# Substitutions in a minibinder against ribosomal protein bL21

The starting design is a 64-residue helical minibinder that rests its second and third helices, and the loop between them, against strands and loops of large ribosomal subunit protein bL21 from Blattabacterium. Nothing here is measured in an assay: both the structures and the effects on binding are computed.

Target sequence: MTYAIANIKNKQFKLIENQYIYVPHVSSNVGEIILLDQVFLFHKEGELFLGNPFLEEINVKIEVLQHVKGKKIIIFKKKRRKGYQVKNGFRPLFSKIKIISFLEKKQEKK

Starting design: QGEKMSEEETKKLLNKYRERFKEILPPKELEKVMKEIYIVLKHLNRDIQKEVIEDIFEFYKENQ

A model of the two together, with the target as the first chain:
């Protein structure tokens, strides 16, 4: 199985080709292709690449499919001994993305 | 989930796998591999760390 571990909006995700995942909202438009360059690890059948901390030779090509709001989350805080209760509503933003492919850059000879 | 592990928690996890790696790696390679894994792990969330180190171990086990 081929996969990469990469940063998307400061969260780490295991990315598999042709997978659909929800990530924190990205500012790109629906239909746009993004190259992820903060790749920590790339596992290819028979090969394993570990970054220090990033692999410079690997990018992950993704497509933004849609932007969605998550379900409303009630944040409930209770202050002890005061009977204090606070309820706040919050709907986090997410982007649905597709993992298109892994791009392996060829290094020039040195 | 998405919570970063402390350096101590990361080293503890790596130490748990150290004995397993010792059984499948040449002694000269063990410390090199442990360092390489640590450099990656220290940047990963708790859930991802555990999955990643198991995957790395299985890779070396299958390719020894």

On binder helix 2, Ile39 meets target Asn52, Val40 meets target Leu50, and His43 lies against target Phe40 and Pro53. In the binder loop, Leu44 contacts target Gln12 and Phe40, Asn45 makes a backbone hydrogen bond to target Gln12, and Ile48 rests on target Ile5. On binder helix 3, Glu51 and Asp55 form salt bridges with target Lys14, and Asp55 also hydrogen-bonds to target Tyr3. Binder Val52 touches target Ile5, binder Ile56 covers target Leu41 and Leu48, and binder Phe59 lies across target Gly46, Glu47 and Leu48. All substitutions below are in the binder.

Round 1. I48D+D55G ranks far worse than the starting design. The variant cannot be placed reliably, so its contacts are unknown. Aspartate puts a charge where the binder loop met hydrophobic target Ile5, while glycine removes the side chain that engaged target Tyr3 and Lys14 and may loosen helix 3.

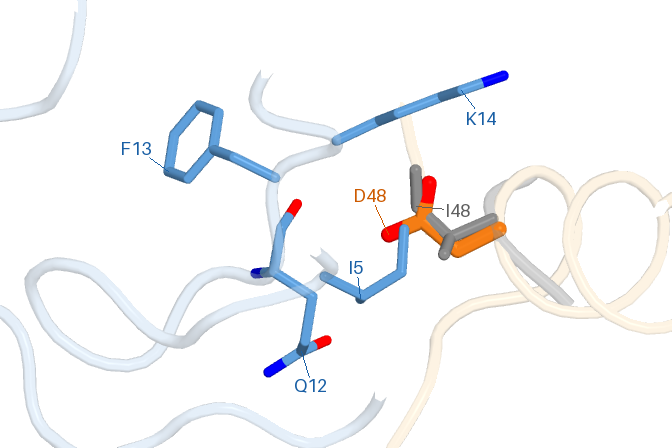
I48D is overlaid on the earlier pose, with the old side chain gray, the new one orange, and target Ile5, Gln12, Phe13 and Lys14 blue. Dashes in these pictures mark polar contacts in a single prediction; a bond that most other predictions lack is treated as absent in the text.

Round 2. V40W+I48A is predicted to be severely damaging relative to the starting design. No dependable binding arrangement emerges. Tryptophan may be too bulky for the helix 2 site beside target Leu50, and alanine may be too short to reach target Ile5 from the loop, but the two effects cannot be separated.

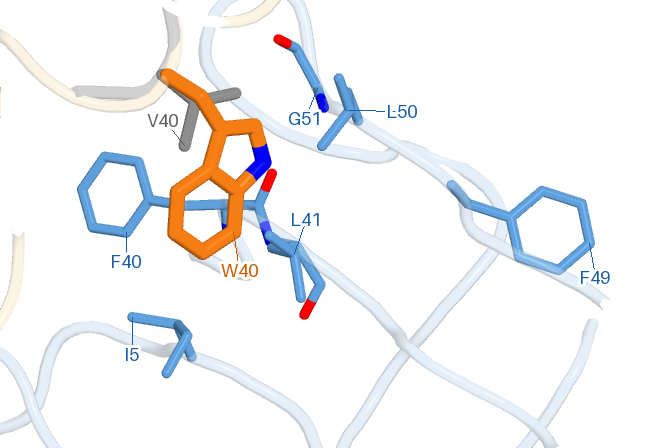
V40W is overlaid on the earlier pose near target Phe40, Leu41, Leu50 and Gly51.

Round 3. I39Q+I48V scores below the starting design. On helix 2, Gln39 only grazes target Asn52, against which isoleucine sat firmly. In the loop, Val48 keeps target Ile5 and adds target Gln12. The looser fit at position 39 is a plausible cause, although it is not tested alone.

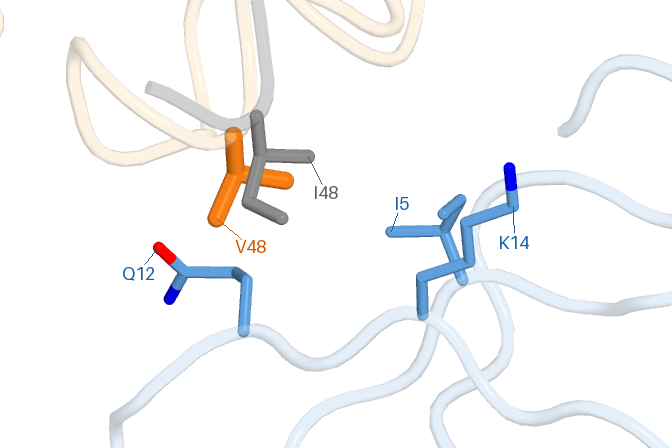
I48V is shown with target Ile5, Gln12 and Lys14.

Round 4. The L44F+F59Q variant is expected to be a much weaker binder than the starting design. Its position on the target is uncertain. A rigid ring replaces the loop leucine beside target Gln12 and Phe40, while helix 3 trades the ring covering target Gly46 to Leu48 for a polar amide. Either could spoil the fit.

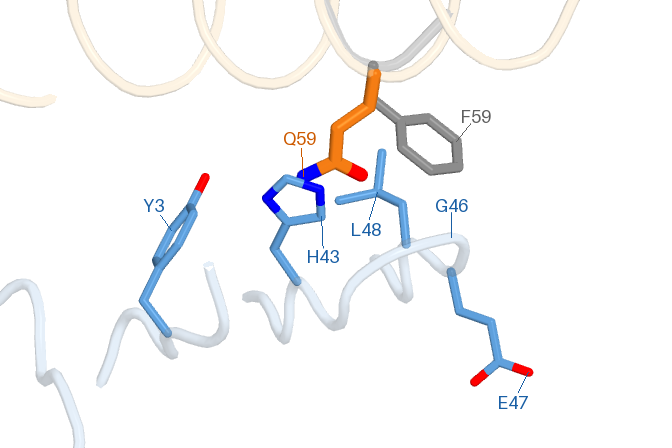
F59Q is overlaid on the earlier pose beside target Gly46, Glu47 and Leu48.

Round 5. I37L is expected to reduce affinity, so the starting design stays in place. This helix 2 residue loses its marginal contact with target Leu50, while binder His43 gains a backbone hydrogen bond to target Gln12. These small changes do not readily explain the decline.

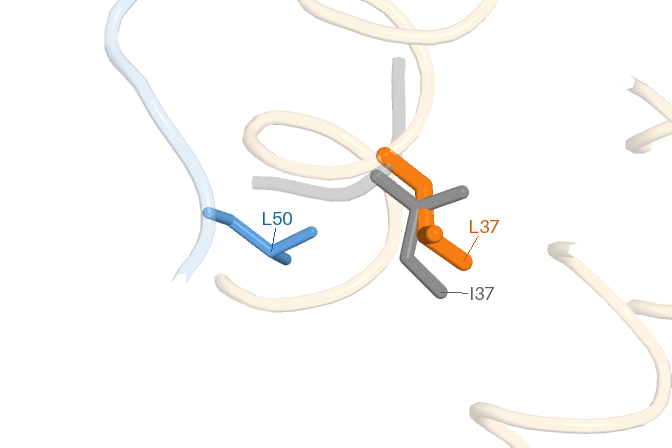
I37L is shown with target Leu50.

Round 6. E36K+V40T is predicted to be advantageous and becomes the best design so far. On helix 2, Lys36 settles against target Leu50, which glutamate only brushed. Thr40 keeps valine's contact with that leucine and adds a hydrogen bond to the backbone of target Gly51. Threonine plausibly suits the site because it combines valine's shape with a hydroxyl, though neither substitution is isolated. Elsewhere, binder His43 gains a backbone hydrogen bond to target Gln12, binder Val52 reaches target Leu41, and binder Leu44 leaves target Gln12.

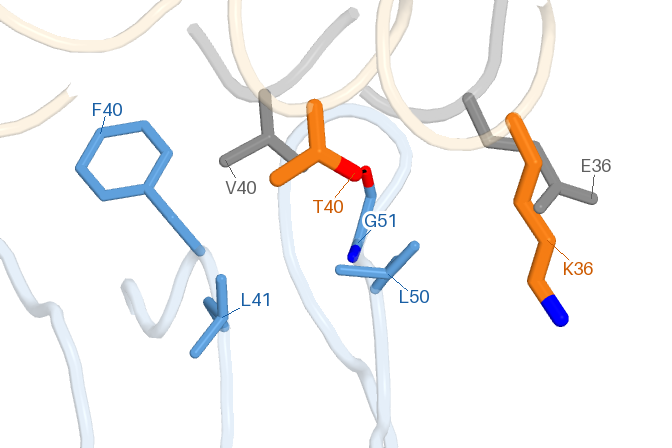
V40T and E36K are shown with target Phe40, Leu41, Leu50 and Gly51.

Round 7. L44F scores far below the round 6 design. The larger loop side chain keeps target Phe40 and adds target Ile5 and Gln12, and binder Ile39 gains target Pro53. However, binder Thr40 loses target Leu50, binder His43 loses target Pro53, and binder Asn45 loses its backbone hydrogen bond to target Gln12. The ring appears to win its contacts by displacing its neighbors.

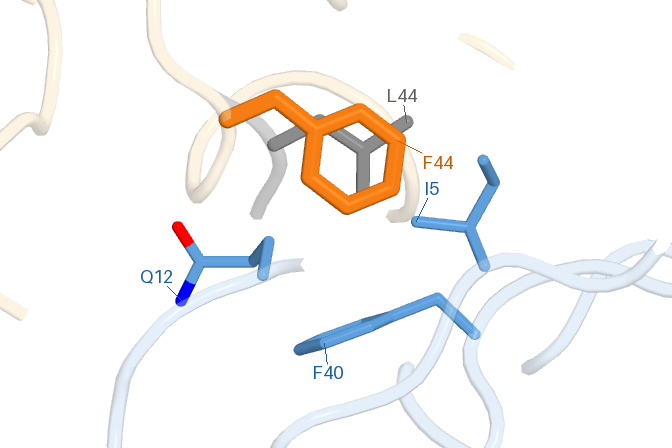
L44F is shown among target Ile5, Gln12 and Phe40.

Round 8. K36Y+D55W is expected to reduce affinity sharply relative to the best design so far. Tyr36 scarcely reaches target Leu50, and Trp55 exchanges aspartate's hydrogen bond and packing with target Tyr3 for contacts with target Ile5 and Lys14. Binder Leu44 regains target Gln12, but binder Thr40, His43 and Ile48 lose interactions with target Leu50, Gln12 and Ile5, respectively. The added bulk may shift the whole interface.

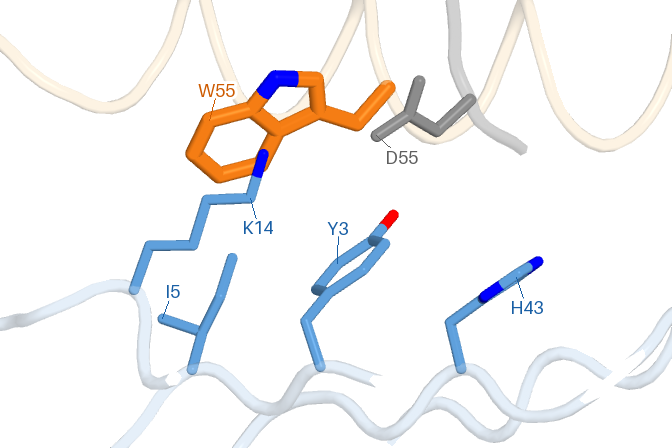
D55W is shown with target Tyr3, Ile5, Lys14 and His43.

Round 9. I37F+H43I ranks far worse than the best design so far. With both changes on helix 2, the binder has no trustworthy placement. Isoleucine may fit poorly where the flat histidine ring met target Phe40 and Pro53, and phenylalanine adds bulk at a position that only skimmed target Leu50.

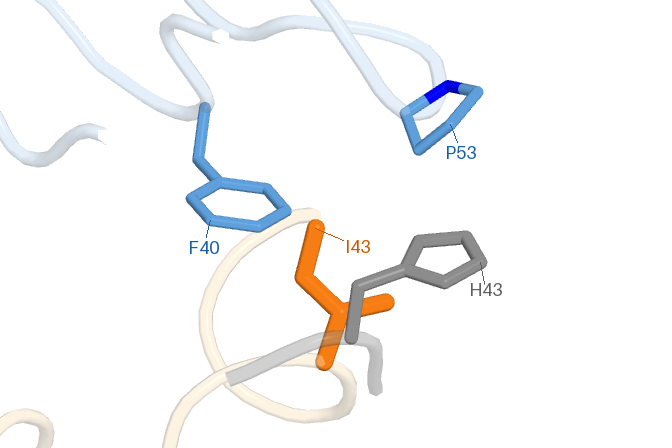
H43I is shown with target Phe40 and Pro53.

Round 10. L44D+E51F is predicted to be highly damaging to the best design so far. The new contacts cannot be assigned. Aspartate is probably a poor replacement for the loop leucine against nonpolar target Phe40, and phenylalanine on helix 3 cannot reproduce glutamate's salt bridge with target Lys14.

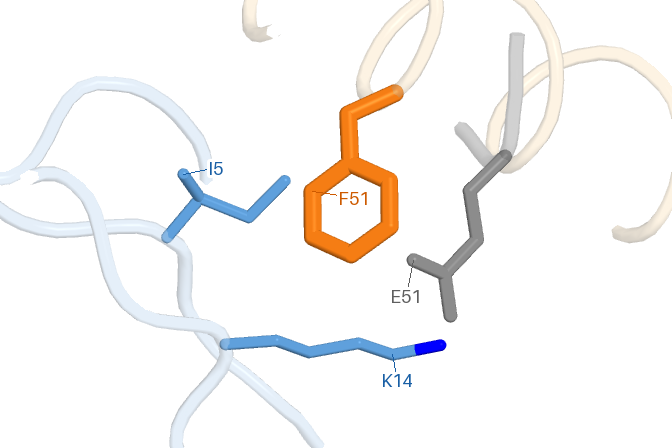
E51F is shown with target Ile5 and Lys14.

Round 11. With L44R+F59N, the design scores far below the best design so far. The modelled complex is unreliable. Both substitutions put polar groups where hydrophobic side chains met the target, at its Phe40 and its Gly46 to Leu48 stretch, so lost nonpolar packing is a likely cause.

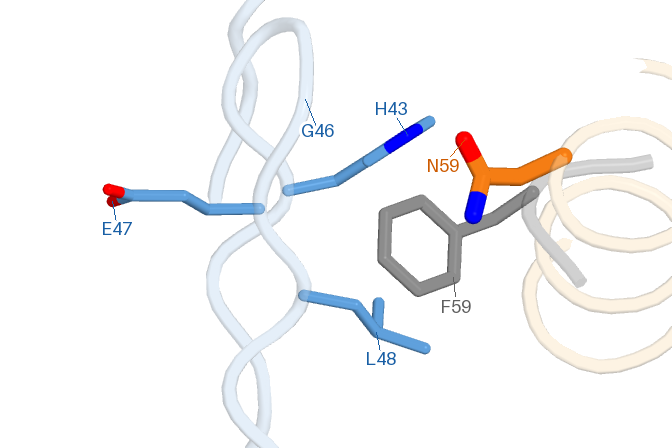
F59N is overlaid on the earlier pose near target His43, Gly46, Glu47 and Leu48.

Round 12. The N45S+I56L variant is expected to be a far weaker binder than the best design so far. In the loop, Ser45 retains the backbone hydrogen bond to target Gln12. On helix 3, Leu56 keeps target Leu48, but both it and binder Val52 lose target Leu41. Binder His43 also loses its bond to target Gln12, while binder Leu44 gains target Ile5 and Gln12. Isoleucine's branching may matter for the fit, though serine could share the blame.

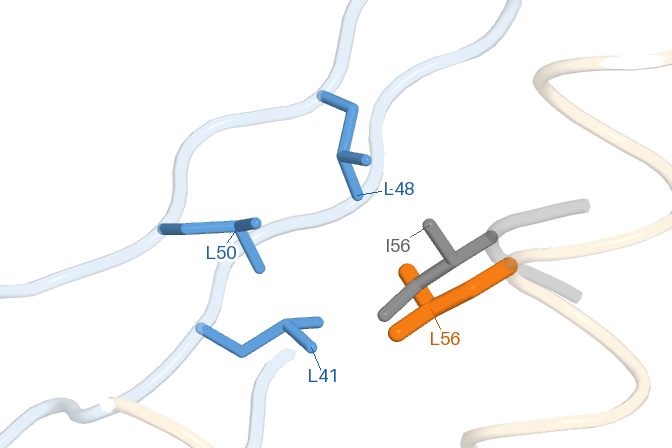
I56L is shown with target Leu41, Leu48 and Leu50.

Round 13. F59L ranks far worse than the best design so far. The leucine on helix 3 still meets target Gly46 and Leu48 but exchanges target Glu47 for target His43, and binder Ile56 loses target Leu41. This single substitution suggests that hydrophobicity is not enough, and that the surface favors a broad, flat ring.

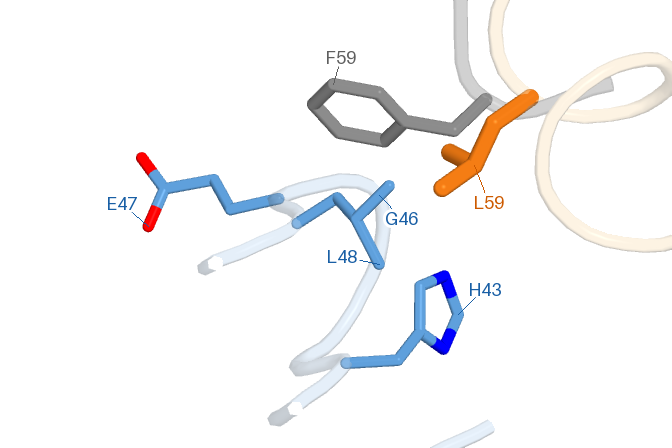
F59L is shown against target His43, Gly46, Glu47 and Leu48.

Round 14. L44T+D55P is expected to reduce affinity greatly compared with the best design so far. How the variant sits is unresolved. Proline lacks a backbone amide hydrogen and probably distorts helix 3 opposite target Tyr3, while threonine in the loop offers target Phe40 less nonpolar surface than leucine.

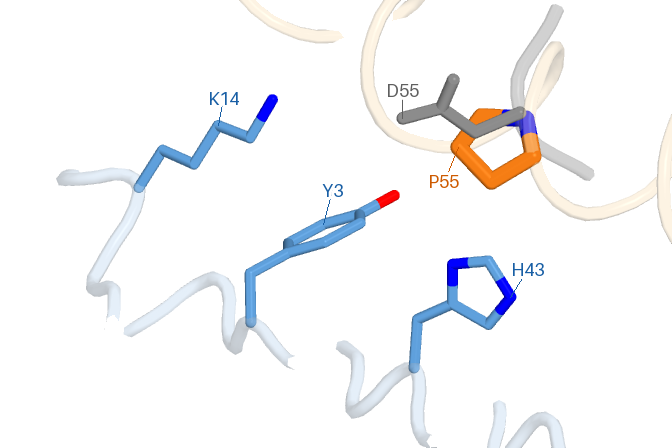
D55P is overlaid on the earlier pose near target Tyr3, Lys14 and His43.

Round 15. N45F+D55L scores below the round 6 design, which is retained. In the loop, Phe45 keeps the backbone hydrogen bond to target Gln12 and also leans on that residue. Leu55 gives up the hydrogen bond to target Tyr3 but lies against both it and target Lys14. The cost may arise elsewhere: binder Lys36 and Glu51 lose packing against target Leu50 and Lys14, respectively, and binder His43 loses its bond to target Gln12.

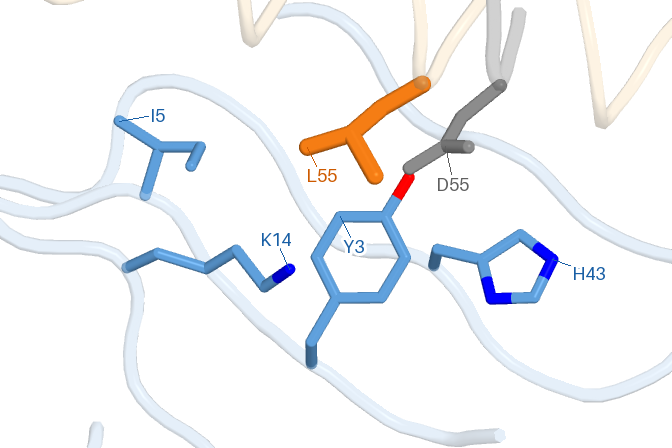
D55L is shown with target Tyr3, Ile5, Lys14 and His43.

Round 16. V33L+D55L is expected to enhance affinity, and both substitutions join the best design so far. Leu55 again meets target Tyr3 and Lys14, plausibly through their nonpolar portions, while Leu33 on helix 2 just reaches target Leu50, where valine had no lasting contact. Binder Ile39 gains target Pro53, binder Leu44 regains target Gln12, and binder Asn45 hydrogen-bonds to the backbone of target Asn10. Binder Lys36 and Thr40 lose their packing against target Leu50, and the bond to target Gly51 disappears. The contrast with round 15 suggests that the accompanying substitution matters, without isolating the effect of Leu55.

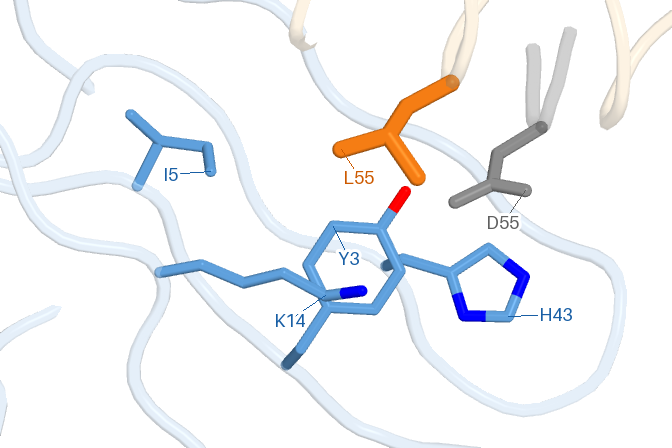
D55L is shown beside target Tyr3, Ile5, Lys14 and His43.

Round 17. I37T is predicted to be damaging relative to the round 16 design. Threonine, like isoleucine, makes only glancing contact with target Leu50, and binder Ile39 loses target Pro53. Since leucine also ranks worse here, isoleucine may help indirectly by positioning helix 2.

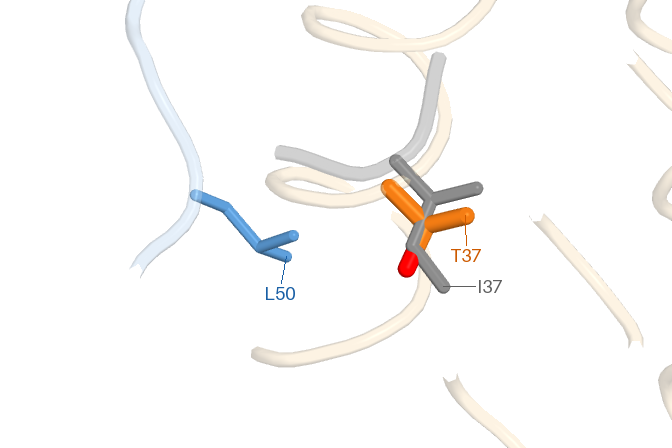
I37T is shown with target Leu50.

Round 18. T10I ranks better than the round 16 design and is carried forward. Neither side chain at this helix 1 position makes persistent contact with the target, so the interface does not explain the gain. Isoleucine might stabilize the binder's own fold.

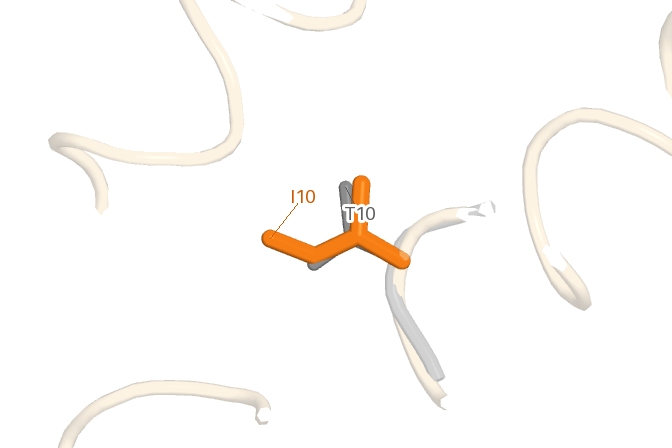
T10I is shown with no target residue close enough to draw.

Round 19. The N45F+I48M variant is expected to be a weaker binder than the round 18 design. In the loop, Met48 extends from target Gln12 to target Ile5 and Phe13. Phe45 keeps the backbone hydrogen bond to target Gln12 but moves its packing to target Lys11 and loses the bond to target Asn10. The wider nonpolar contact may not repay that polar loss.

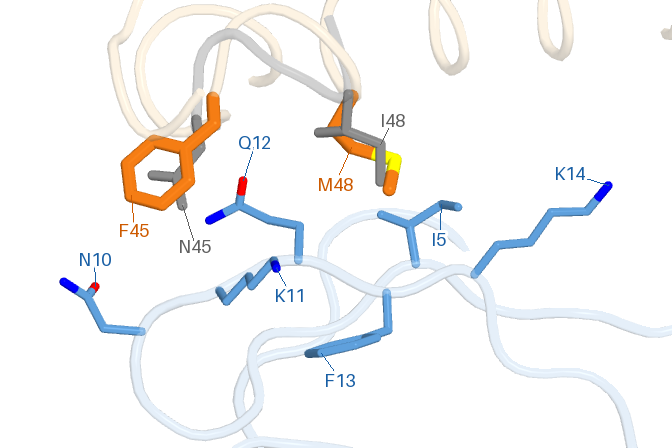
I48M and N45F are shown with target Ile5, Asn10, Lys11, Gln12 and Phe13.

The best design overall is that of round 18, carrying T10I+V33L+E36K+V40T+D55L. It ranks far better than the starting design, and its interface is predicted with confidence.

Final design: QGEKMSEEEIKKLLNKYRERFKEILPPKELEKLMKKIYITLKHLNRDIQKEVIELIFEFYKENQ

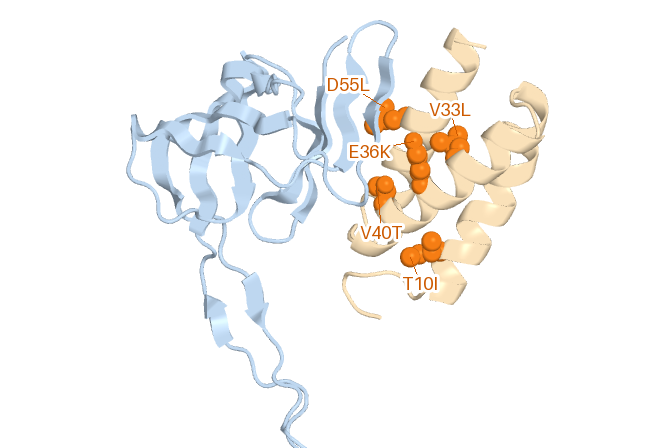
The final complex shows the target in pale blue and the binder in pale orange, with side chains that differ from the start as orange spheres.

Against this target, the predictions favor a hydrophobic face on binder helix 3. Val52 meets target Ile5, Leu55 meets target Tyr3 and Lys14, and branched Ile56 covers target Leu41, Leu48 and Leu50. Aromatic Phe59 spans target His43 and Gly46 to Leu48, and even leucine is predicted to be a poor substitute. In the binder loop, they favor medium-sized aliphatic residues, with Leu44 against target Gln12 and Phe40 and Ile48 against target Gln12, while polar Asn45 supplies hydrogen bonds to target Asn10 and Gln12. On binder helix 2, Ile39 covers target Asn52 and Pro53, and the His43 ring meets target Phe40 and Pro53.

The predictions also favor isoleucine at binder positions 10 and 37 despite little or no target contact, and they support E36K+V40T and V33L+D55L only as pairs. They disfavor phenylalanine at binder position 44. On the less direct evidence of paired substitutions, they also disfavor polar residues at 44 and 59, phenylalanine at 45, aspartate or alanine at 48, and glycine, proline or tryptophan at 55. A larger side chain that reaches more of the target can still rank worse, apparently when its neighbors lose their hold.